Q: The target is the C-terminal region of a TonB protein from Spirosoma fluviale, and the binder is a 75-residue minibinder.

Target sequence: MIYIAFSNPPQQMRKAFLTVVILVSWQLSQAQPKLDTKDTVGFRNKDGIEEVLPSYTGGRQKFFITLGKTLKYPDIPVKFAPSGQVIVSFFIETDGSMSVADTDLTPLSFKRKVPQEIQEQFRRDIVKEIHRTFAAMPPWTPATYGGKPVRVKMKMPLNMLLE

Starting design: SELVRKLMAYLDSLGLQYDVHIYLRDDGSGRIKMKVDGHEREENVYIPKGKRDFDYIRETLSDILIKMIDEAEAQ

Here is the predicted structure of the unmutated complex.
């Protein structure tokens, strides 16, 4: 029998350990979702028209968990694996579906010794996988303007977790 | 420990407070107990020795997390 256990500290305790410290500060400065089932936001603009932001069933947290479940990182030897992130820009369409608008690969970082062809193959493979993932995911509740569904553009980082 | 480090990085990137316990037998049968942001779920799993890698276990944990969220919404 094999036993594996791991936990992170409670939010209050993480604040108490600020002197441990650069890594903790980095984590606290990033917007990270909580386990939350409701995340609908609406307001009236200066013309009195109601604007409602897009929402995901189960909240933003379920969106990120569903993304993490659906995404398959490209197969690459660990010694060649990149670090960093890809910036994904995508539309939430009027029917709630997602379409990829752009993938910014510039924040990816390969070690200098990694052959250029392997780097370019990984770049092609991660872009293909991002498109597949977003097409396979359940839809959003779309944004509305004056009660009418409207298309919106979203931007998010996708961190590399390959080592 | 590299597996654990990667799993913790994944769950941290989701902004979760977690306490995860994974028990695996040699035949691949096992249990996962998850406590996440005050919610708790325990589940029987099948993780054979050839599948004890980051991708498979991340998918398994994500399945449990989705079930925990879905249970919270069903009220």
């Amino acid at each position: 029998m094999i036993y594996i256990a791991f936990s992170n500290p409670p939010q209050q305790m993480r604040k108490a350990f600020l002197t441990v410290v650069i890594l903790v500060s980095w984590q606290l400065s990033q917007a990270q979702p909580k386990l939350d089932t409701k995340d609908t936001v609406g307001f009236r603009n200066k013309d009195g028209i109601e604007e409602v932001l897009p929402s995901y069933t189960g909240g933003r947290q379920k969106f990120f968990i569903t993304l993490g479940k659906t995404l398959k990182y490209p197969d690459i030897p660990v010694k060649f694996a990149p670090s960093g992130q890809v910036i994904v820009s995508f539309f939430i369409e009027t029917d709630g579906s997602m379409s990829v608008a752009d993938t910014d690969l510039t924040p990816l970082s390969f070690k200098r010794k990694v052959p250029q062809e392997i780097q370019e193959q990984f770049r092609r493979d991660i872009v293909k996988e991002i498109h597949r993932t977003f097409a396979a995911m359940p839809p959003w509740t779309p944004a509305t303007y004056g009660g009418k569904p409207v298309r919106v553009k979203m931007k998010m980082p996708l961190n590399m977790l390959l080592e | 420990s590299e597996l654990v480090r990667k799993l913790m990085a994944y769950l941290d990137s989701l902004g979760l407070q977690y306490d995860v316990h994974i028990y695996l037998r040699d035949d691949g049968s096992g249990r996962i107990k998850m406590k996440v942001d005050g919610h708790e779920r325990e589940e029987n799993v099948y993780i054979p020795k050839g599948k004890r890698d980051f991708d498979y276990i991340r998918e398994t944990l994500s399945d449990i997390l989705i079930k925990m969220i879905d249970e919270a919404e069903a009220q």

How does this design sit on the target?

A: It has no reliable placement, but it serves as the first incumbent, the best design so far. All structures and outcomes here are computed predictions rather than measurements.

Q: How does a candidate with binder edits p.Asp19Glu and p.Glu73Ala fare against the incumbent?

A: It is predicted to fare worse. The first strand gains a longer acid and the second helix loses one. Neither design docks convincingly, so contacts cannot explain the decline.

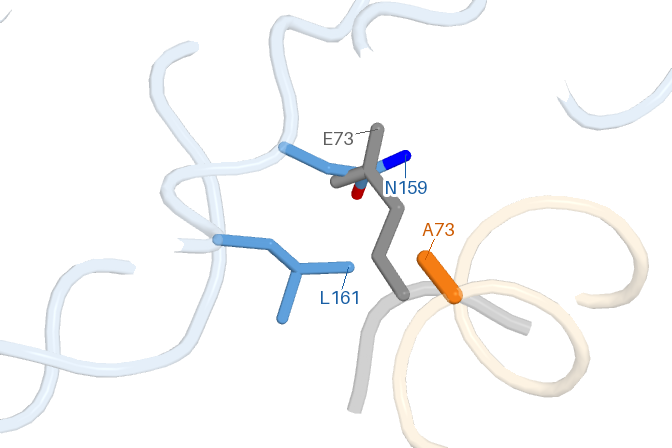
The p.Glu73Ala site with target Asn159 and Leu161, showing the old side chain gray, the new orange and target residues blue. Each close-up shows one of several predicted models, with close polar atoms joined by dashes; the text follows the consensus of the predictions, so the two can differ.

Q: With p.Leu14Arg and p.Asp70Asn, should we expect improvement?

A: No, expect a decline. The first helix trades a hydrophobic side chain for a positive one, and the second loses a negative charge. Placement stays uncertain, leaving the cause open.

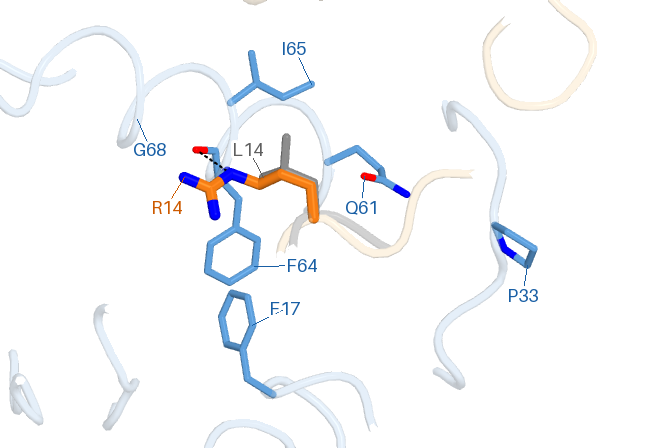
The p.Leu14Arg site with target Gln61, Phe64 and Ile65.

Q: Do p.Glu2Asp and p.Asp63Phe improve, impair or maintain binding?

A: They likely impair it. An acid shortens in the first helix and another becomes aromatic in the second, with no dependable contacts to interpret.

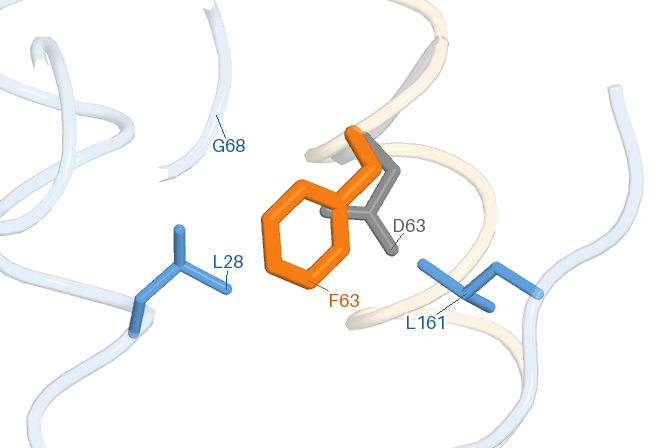
The p.Asp63Phe site with target Leu28, Gly68 and Leu161.

Q: How does p.Asp19Glu fare alongside p.Asp55Asn?

A: Far better, by prediction, and both edits enter the new incumbent. A defined pose appears: Glu19 rests against target Ser7, while Asn55, in the second helix, touches target Lys72 and hydrogen-bonds to the backbone of target Tyr73. An amide can donate a hydrogen bond where aspartate cannot, which may help. Since p.Asp19Glu also occurs in a losing candidate, Asn55 is the tempting explanation, but neither edit is tested alone.

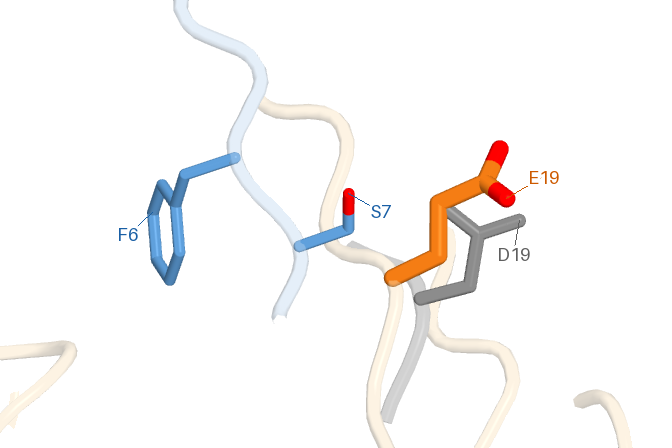
The p.Asp19Glu site with target Phe6 and Ser7.

Q: Should we expect gains from p.Val20Gln and p.Ile22Leu?

A: No, expect a large decline. These strand positions keep their backbone pairing with target Phe6 and Ile4, and both add contacts with Ile4, so contacts alone do not explain it. Possibly the strand prefers valine and isoleucine, whose branching near the backbone favors an extended shape.

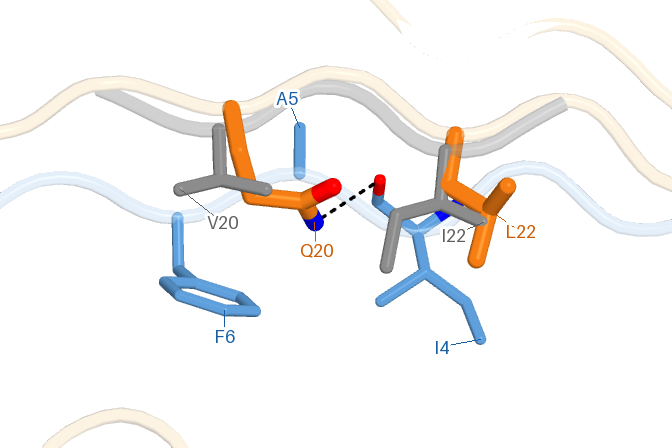
The p.Val20Gln and p.Ile22Leu sites with target Ile4, Ala5 and Phe6.

Q: What is your estimate for p.Glu59Ser with p.Ser62Pro?

A: They likely impair binding severely, and the pose becomes uncertain. In the incumbent's second helix, Glu59 forms a salt bridge with target Lys72 and Ser62 lies against target Lys69. Serine removes the charge, and proline may distort the helix.

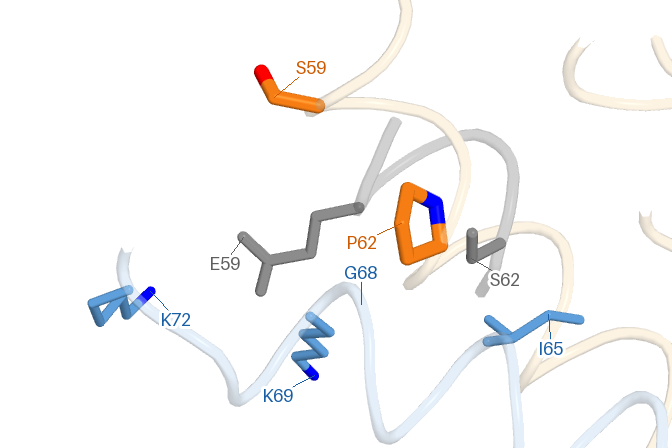
The p.Ser62Pro and p.Glu59Ser sites with target Lys69 and Lys72.

Q: How does the candidate with p.Lys6Glu and p.Ile22Leu compare?

A: It is predicted to fare far worse. Binder position 6, in the first helix, still touches target Leu162, and position 22 still pairs with target Ile4, so the contacts offer no explanation. Charge reversal near target Glu163 could matter, as could the recurring Leu22.

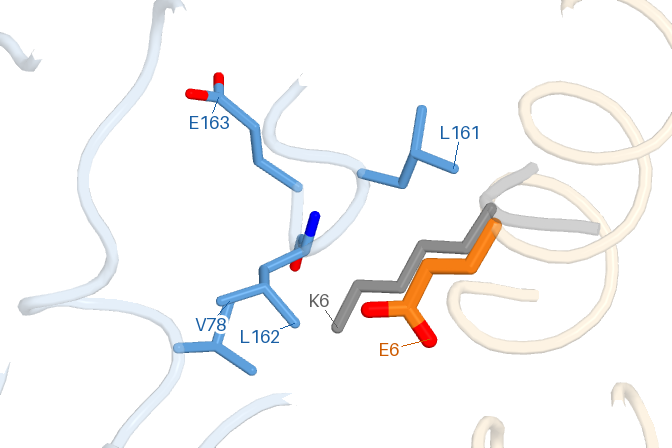
The p.Lys6Glu site with target Leu162 and Glu163.

Q: Would p.Gln17His and p.Asp70Tyr improve the binder?

A: No, expect a steep decline, with no settled pose. The incumbent's loop residue Gln17 leans on target Pro10, and its Asp70 forms a salt bridge with target Lys62. Tyrosine cannot replace that charge, which may contribute.

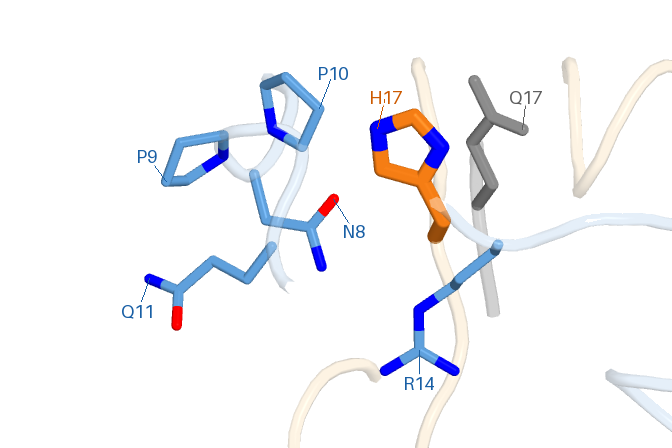
The p.Gln17His site with target Asn8, Pro9 and Pro10.

Q: Do p.Tyr23Leu and p.Asp63Gln help, hurt or change little?

A: They likely hurt greatly, leaving the docking unreliable. The binder gives up an aromatic ring against target Tyr3 and an acid paired with target Lys69. Either loss could be responsible.

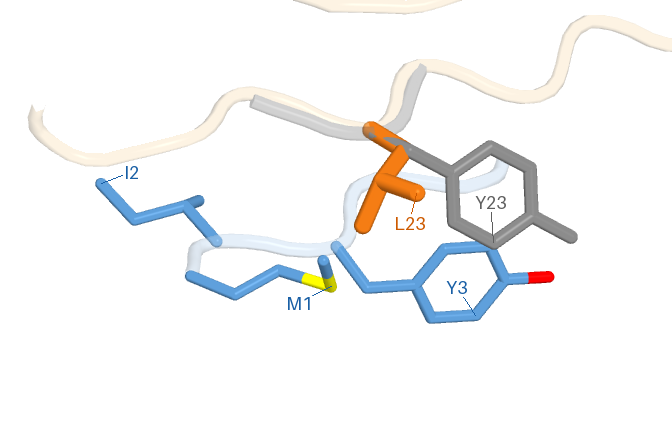
The p.Tyr23Leu site with target Met1, Ile2 and Tyr3.

Q: How do p.Val4Tyr and p.Tyr18Asn fare?

A: Far worse, in the prediction. Binder Val4 and Tyr18 both lie against target Phe6, and Tyr18 also pairs with the backbone of target Asn8. Neither replacement holds a steady contact. The binder shifts, gaining contacts with target Arg60, Gln61 and Ile65 while its Leu7 and Met8 leave Phe6. This suggests that the cluster around that ring depends on side-chain fit.

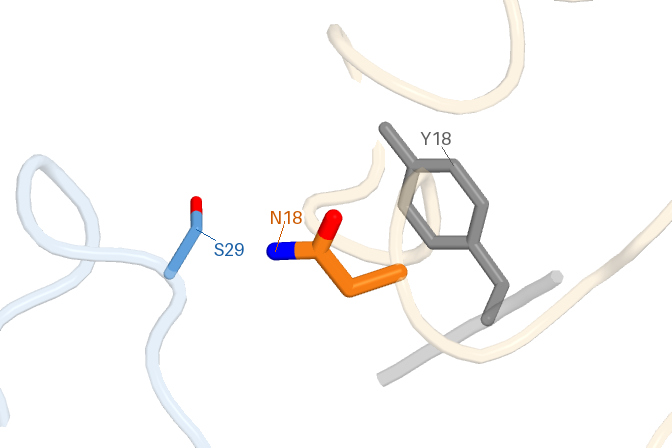
The p.Tyr18Asn site with target Ser29.

Q: If we introduce p.Asp12Glu and p.Glu73Asn, should the binder improve?

A: No, expect no meaningful change, so the incumbent stays. Glu12, in the first helix, preserves the hydrogen bond to target Asn8. Glu73 only grazes the target, while Asn73 bonds to the backbone of target Gly58, with no evident net benefit.

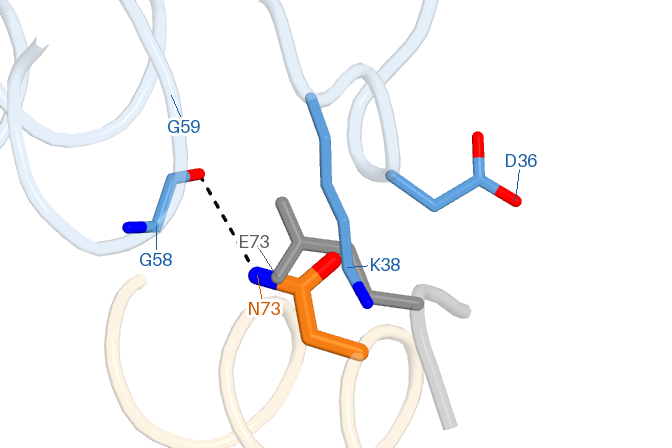
The p.Glu73Asn site with target Lys38, Gly58 and Gly59.

Q: What effect would you estimate for p.Asp63Gln with p.Asp70Gln?

A: They likely impair binding sharply, and no clear pose remains. The salt bridges to target Lys69 and Lys62 both go. Glutamine is polar but neutral, so this helix face probably needs negative charge, although the added length could also matter.

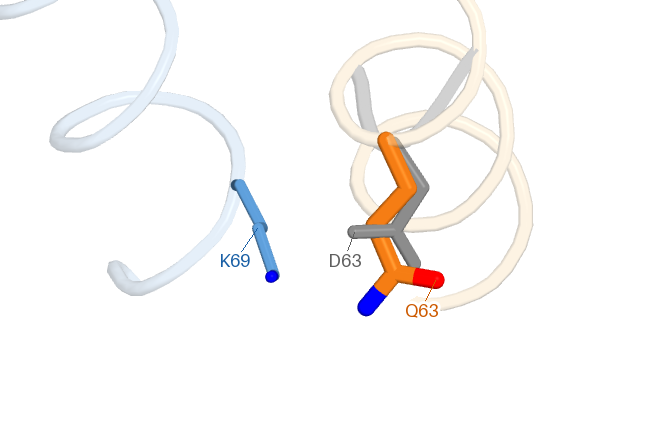
The p.Asp63Gln site with target Lys69.

Q: How does p.Met8Leu with p.Leu24Arg compare?

A: It is predicted to fare far worse, without a trustworthy placement. In the incumbent, Met8 touches target Phe6 and Leu24 pairs with the backbone of target Ile2. Branched leucine may fit the ring poorly, or arginine may unsettle the strand.

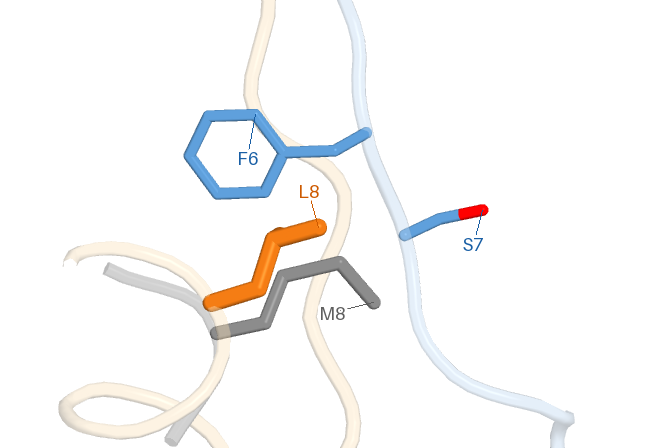
The p.Met8Leu site with target Phe6 and Ser7.

Q: Should p.Val20Ile and p.Leu61His bring improvement?

A: No, expect a large decline and an unresolved pose. Binder Val20 sits against target Phe6, which Leu61 only brushes from the second helix. Extra bulk or a polar histidine might disturb this hydrophobic region.

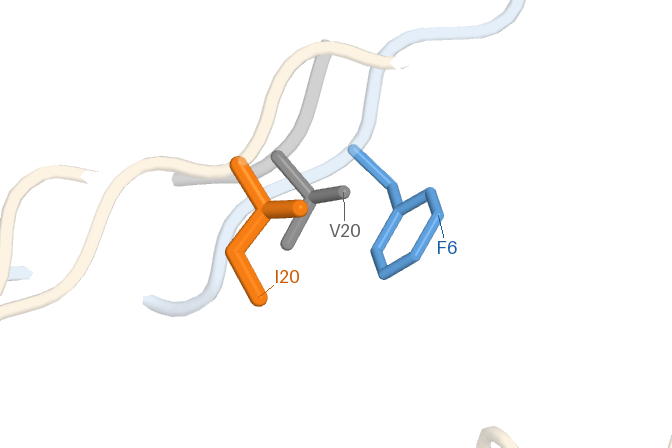
The p.Val20Ile site with target Phe6.

Q: Would p.Tyr10Leu and p.Asn55Ser improve, impair or maintain binding?

A: They likely impair it greatly, and the placement becomes doubtful. Binder Tyr10 contacts target Gly68 and Leu161 and hydrogen-bonds to the backbone of target Ile65. Leucine lacks its ring and hydroxyl, while serine may be too short to reach target Tyr73 as Asn55 does.

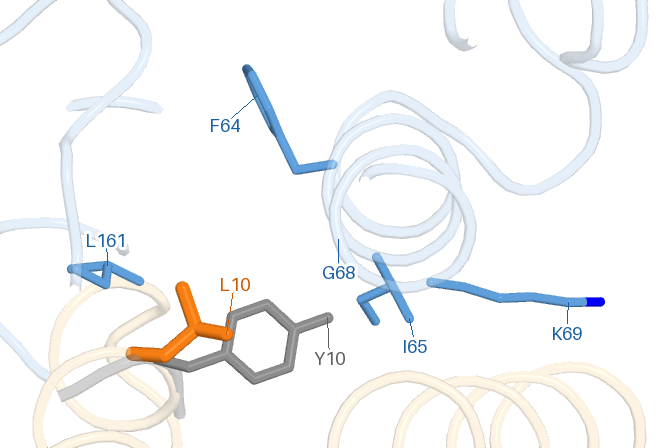
The p.Tyr10Leu site with target Ile65, Gly68 and Leu161.

Q: How do p.Leu14Ala and p.Leu65Tyr fare?

A: Far worse, as modelled. Binder Leu14 covers target Phe64 and Ile65, whereas alanine reaches only Ile65. Binder Tyr65 keeps its position's contact with target Ile65 and adds target Lys62. Despite other gains, binder Phe54 and Asn55 lose their hold on target Lys72 and Tyr73, so redistributing bulk between the helices may loosen that end.

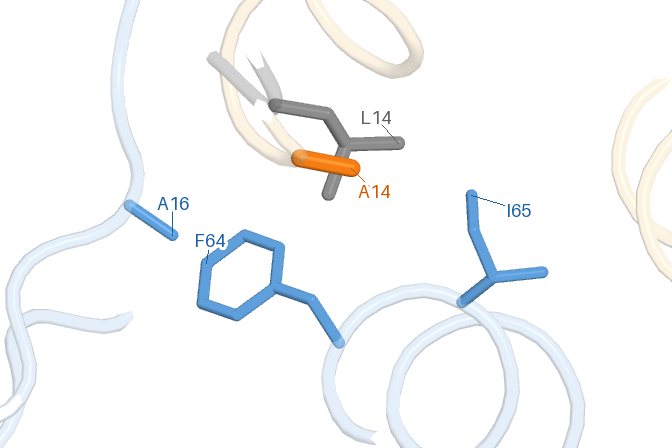
The p.Leu14Ala site with target Phe64 and Ile65.

Q: Should we expect improvement from p.Met8Gln and p.Arg58Tyr?

A: No, expect a major decline, with no dependable pose. Arg58, in the binder's second helix, hydrogen-bonds to the backbones of target Gly68 and Leu71 and lies against target Tyr73. A rigid tyrosine probably cannot reproduce this, and glutamine may suit target Phe6 less than methionine does.

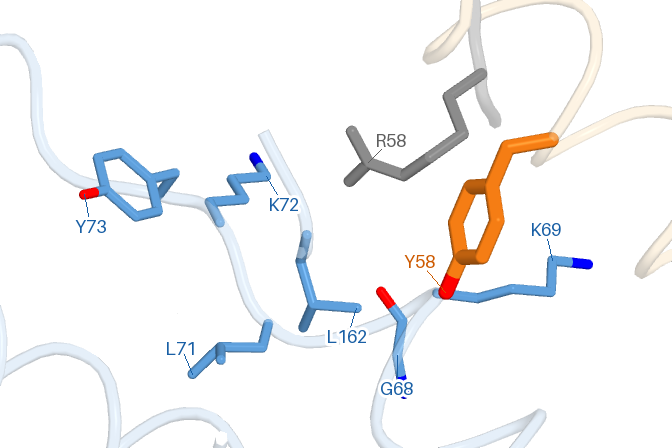
The p.Arg58Tyr site with target Gly68, Leu71 and Tyr73.

Q: What is your estimate for p.Met8Lys with p.Arg58Lys?

A: They likely improve binding, and this candidate becomes the incumbent. Lys8 still touches target Phe6 and adds a hydrogen bond to the backbone of target Ser7. Lys58 keeps arginine's contacts and also rests against target Gly68, though binder Tyr10 loses its bond to target Ile65. Lysine plausibly suits both sites because its carbon chain packs while its tip donates hydrogen bonds, but the credit cannot be divided.

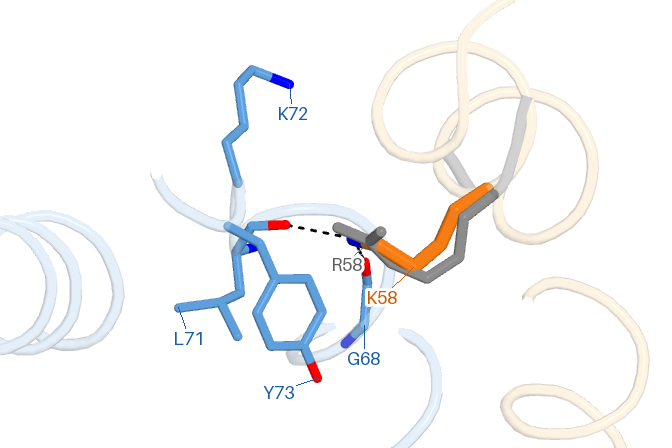
The p.Arg58Lys site with target Gly68, Leu71 and Tyr73.

Q: Which design is best overall?

A: The one carrying p.Met8Lys, p.Asp19Glu, p.Asp55Asn and p.Arg58Lys. It is predicted to be far better than the start, with a confidently modelled interface.

Final design: SELVRKLKAYLDSLGLQYEVHIYLRDDGSGRIKMKVDGHEREENVYIPKGKRDFNYIKETLSDILIKMIDEAEAQ

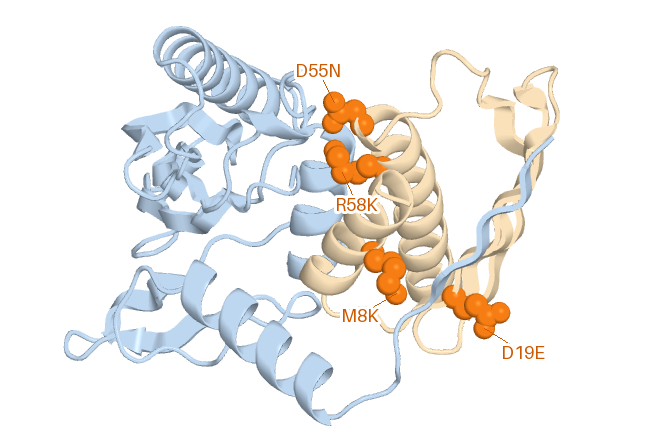
The final complex, with the target pale blue, the binder pale orange and side chains that differ from the start as orange spheres.

Q: What does this target want from a binder?

A: The predictions favor a strand whose Tyr18, Val20, Ile22 and Leu24 pair with the backbone of target Asn8, Phe6, Ile4 and Ile2. Around target Phe6, they favor nonpolar packing from binder Val4, Leu7, Leu11, Tyr18, Val20 and the stem of Lys8. Hydrophobic binder residues Leu14, Leu65 and Ile66 cover target Ile65.

On the second helix, they favor acids at 59, 63 and 70 facing target Lys72, Lys69 and Lys62, with Asn55 and Lys58 hydrogen-bonding to the target backbone. Binder positions 12 and 73 appear more tolerant.

Because edits come in pairs, individual rules remain inferences. Still, the predictions argue against neutralizing those acids, putting proline in that helix, replacing Val20 or Ile22, or markedly resizing the hydrophobic side chains, even when new contacts appear.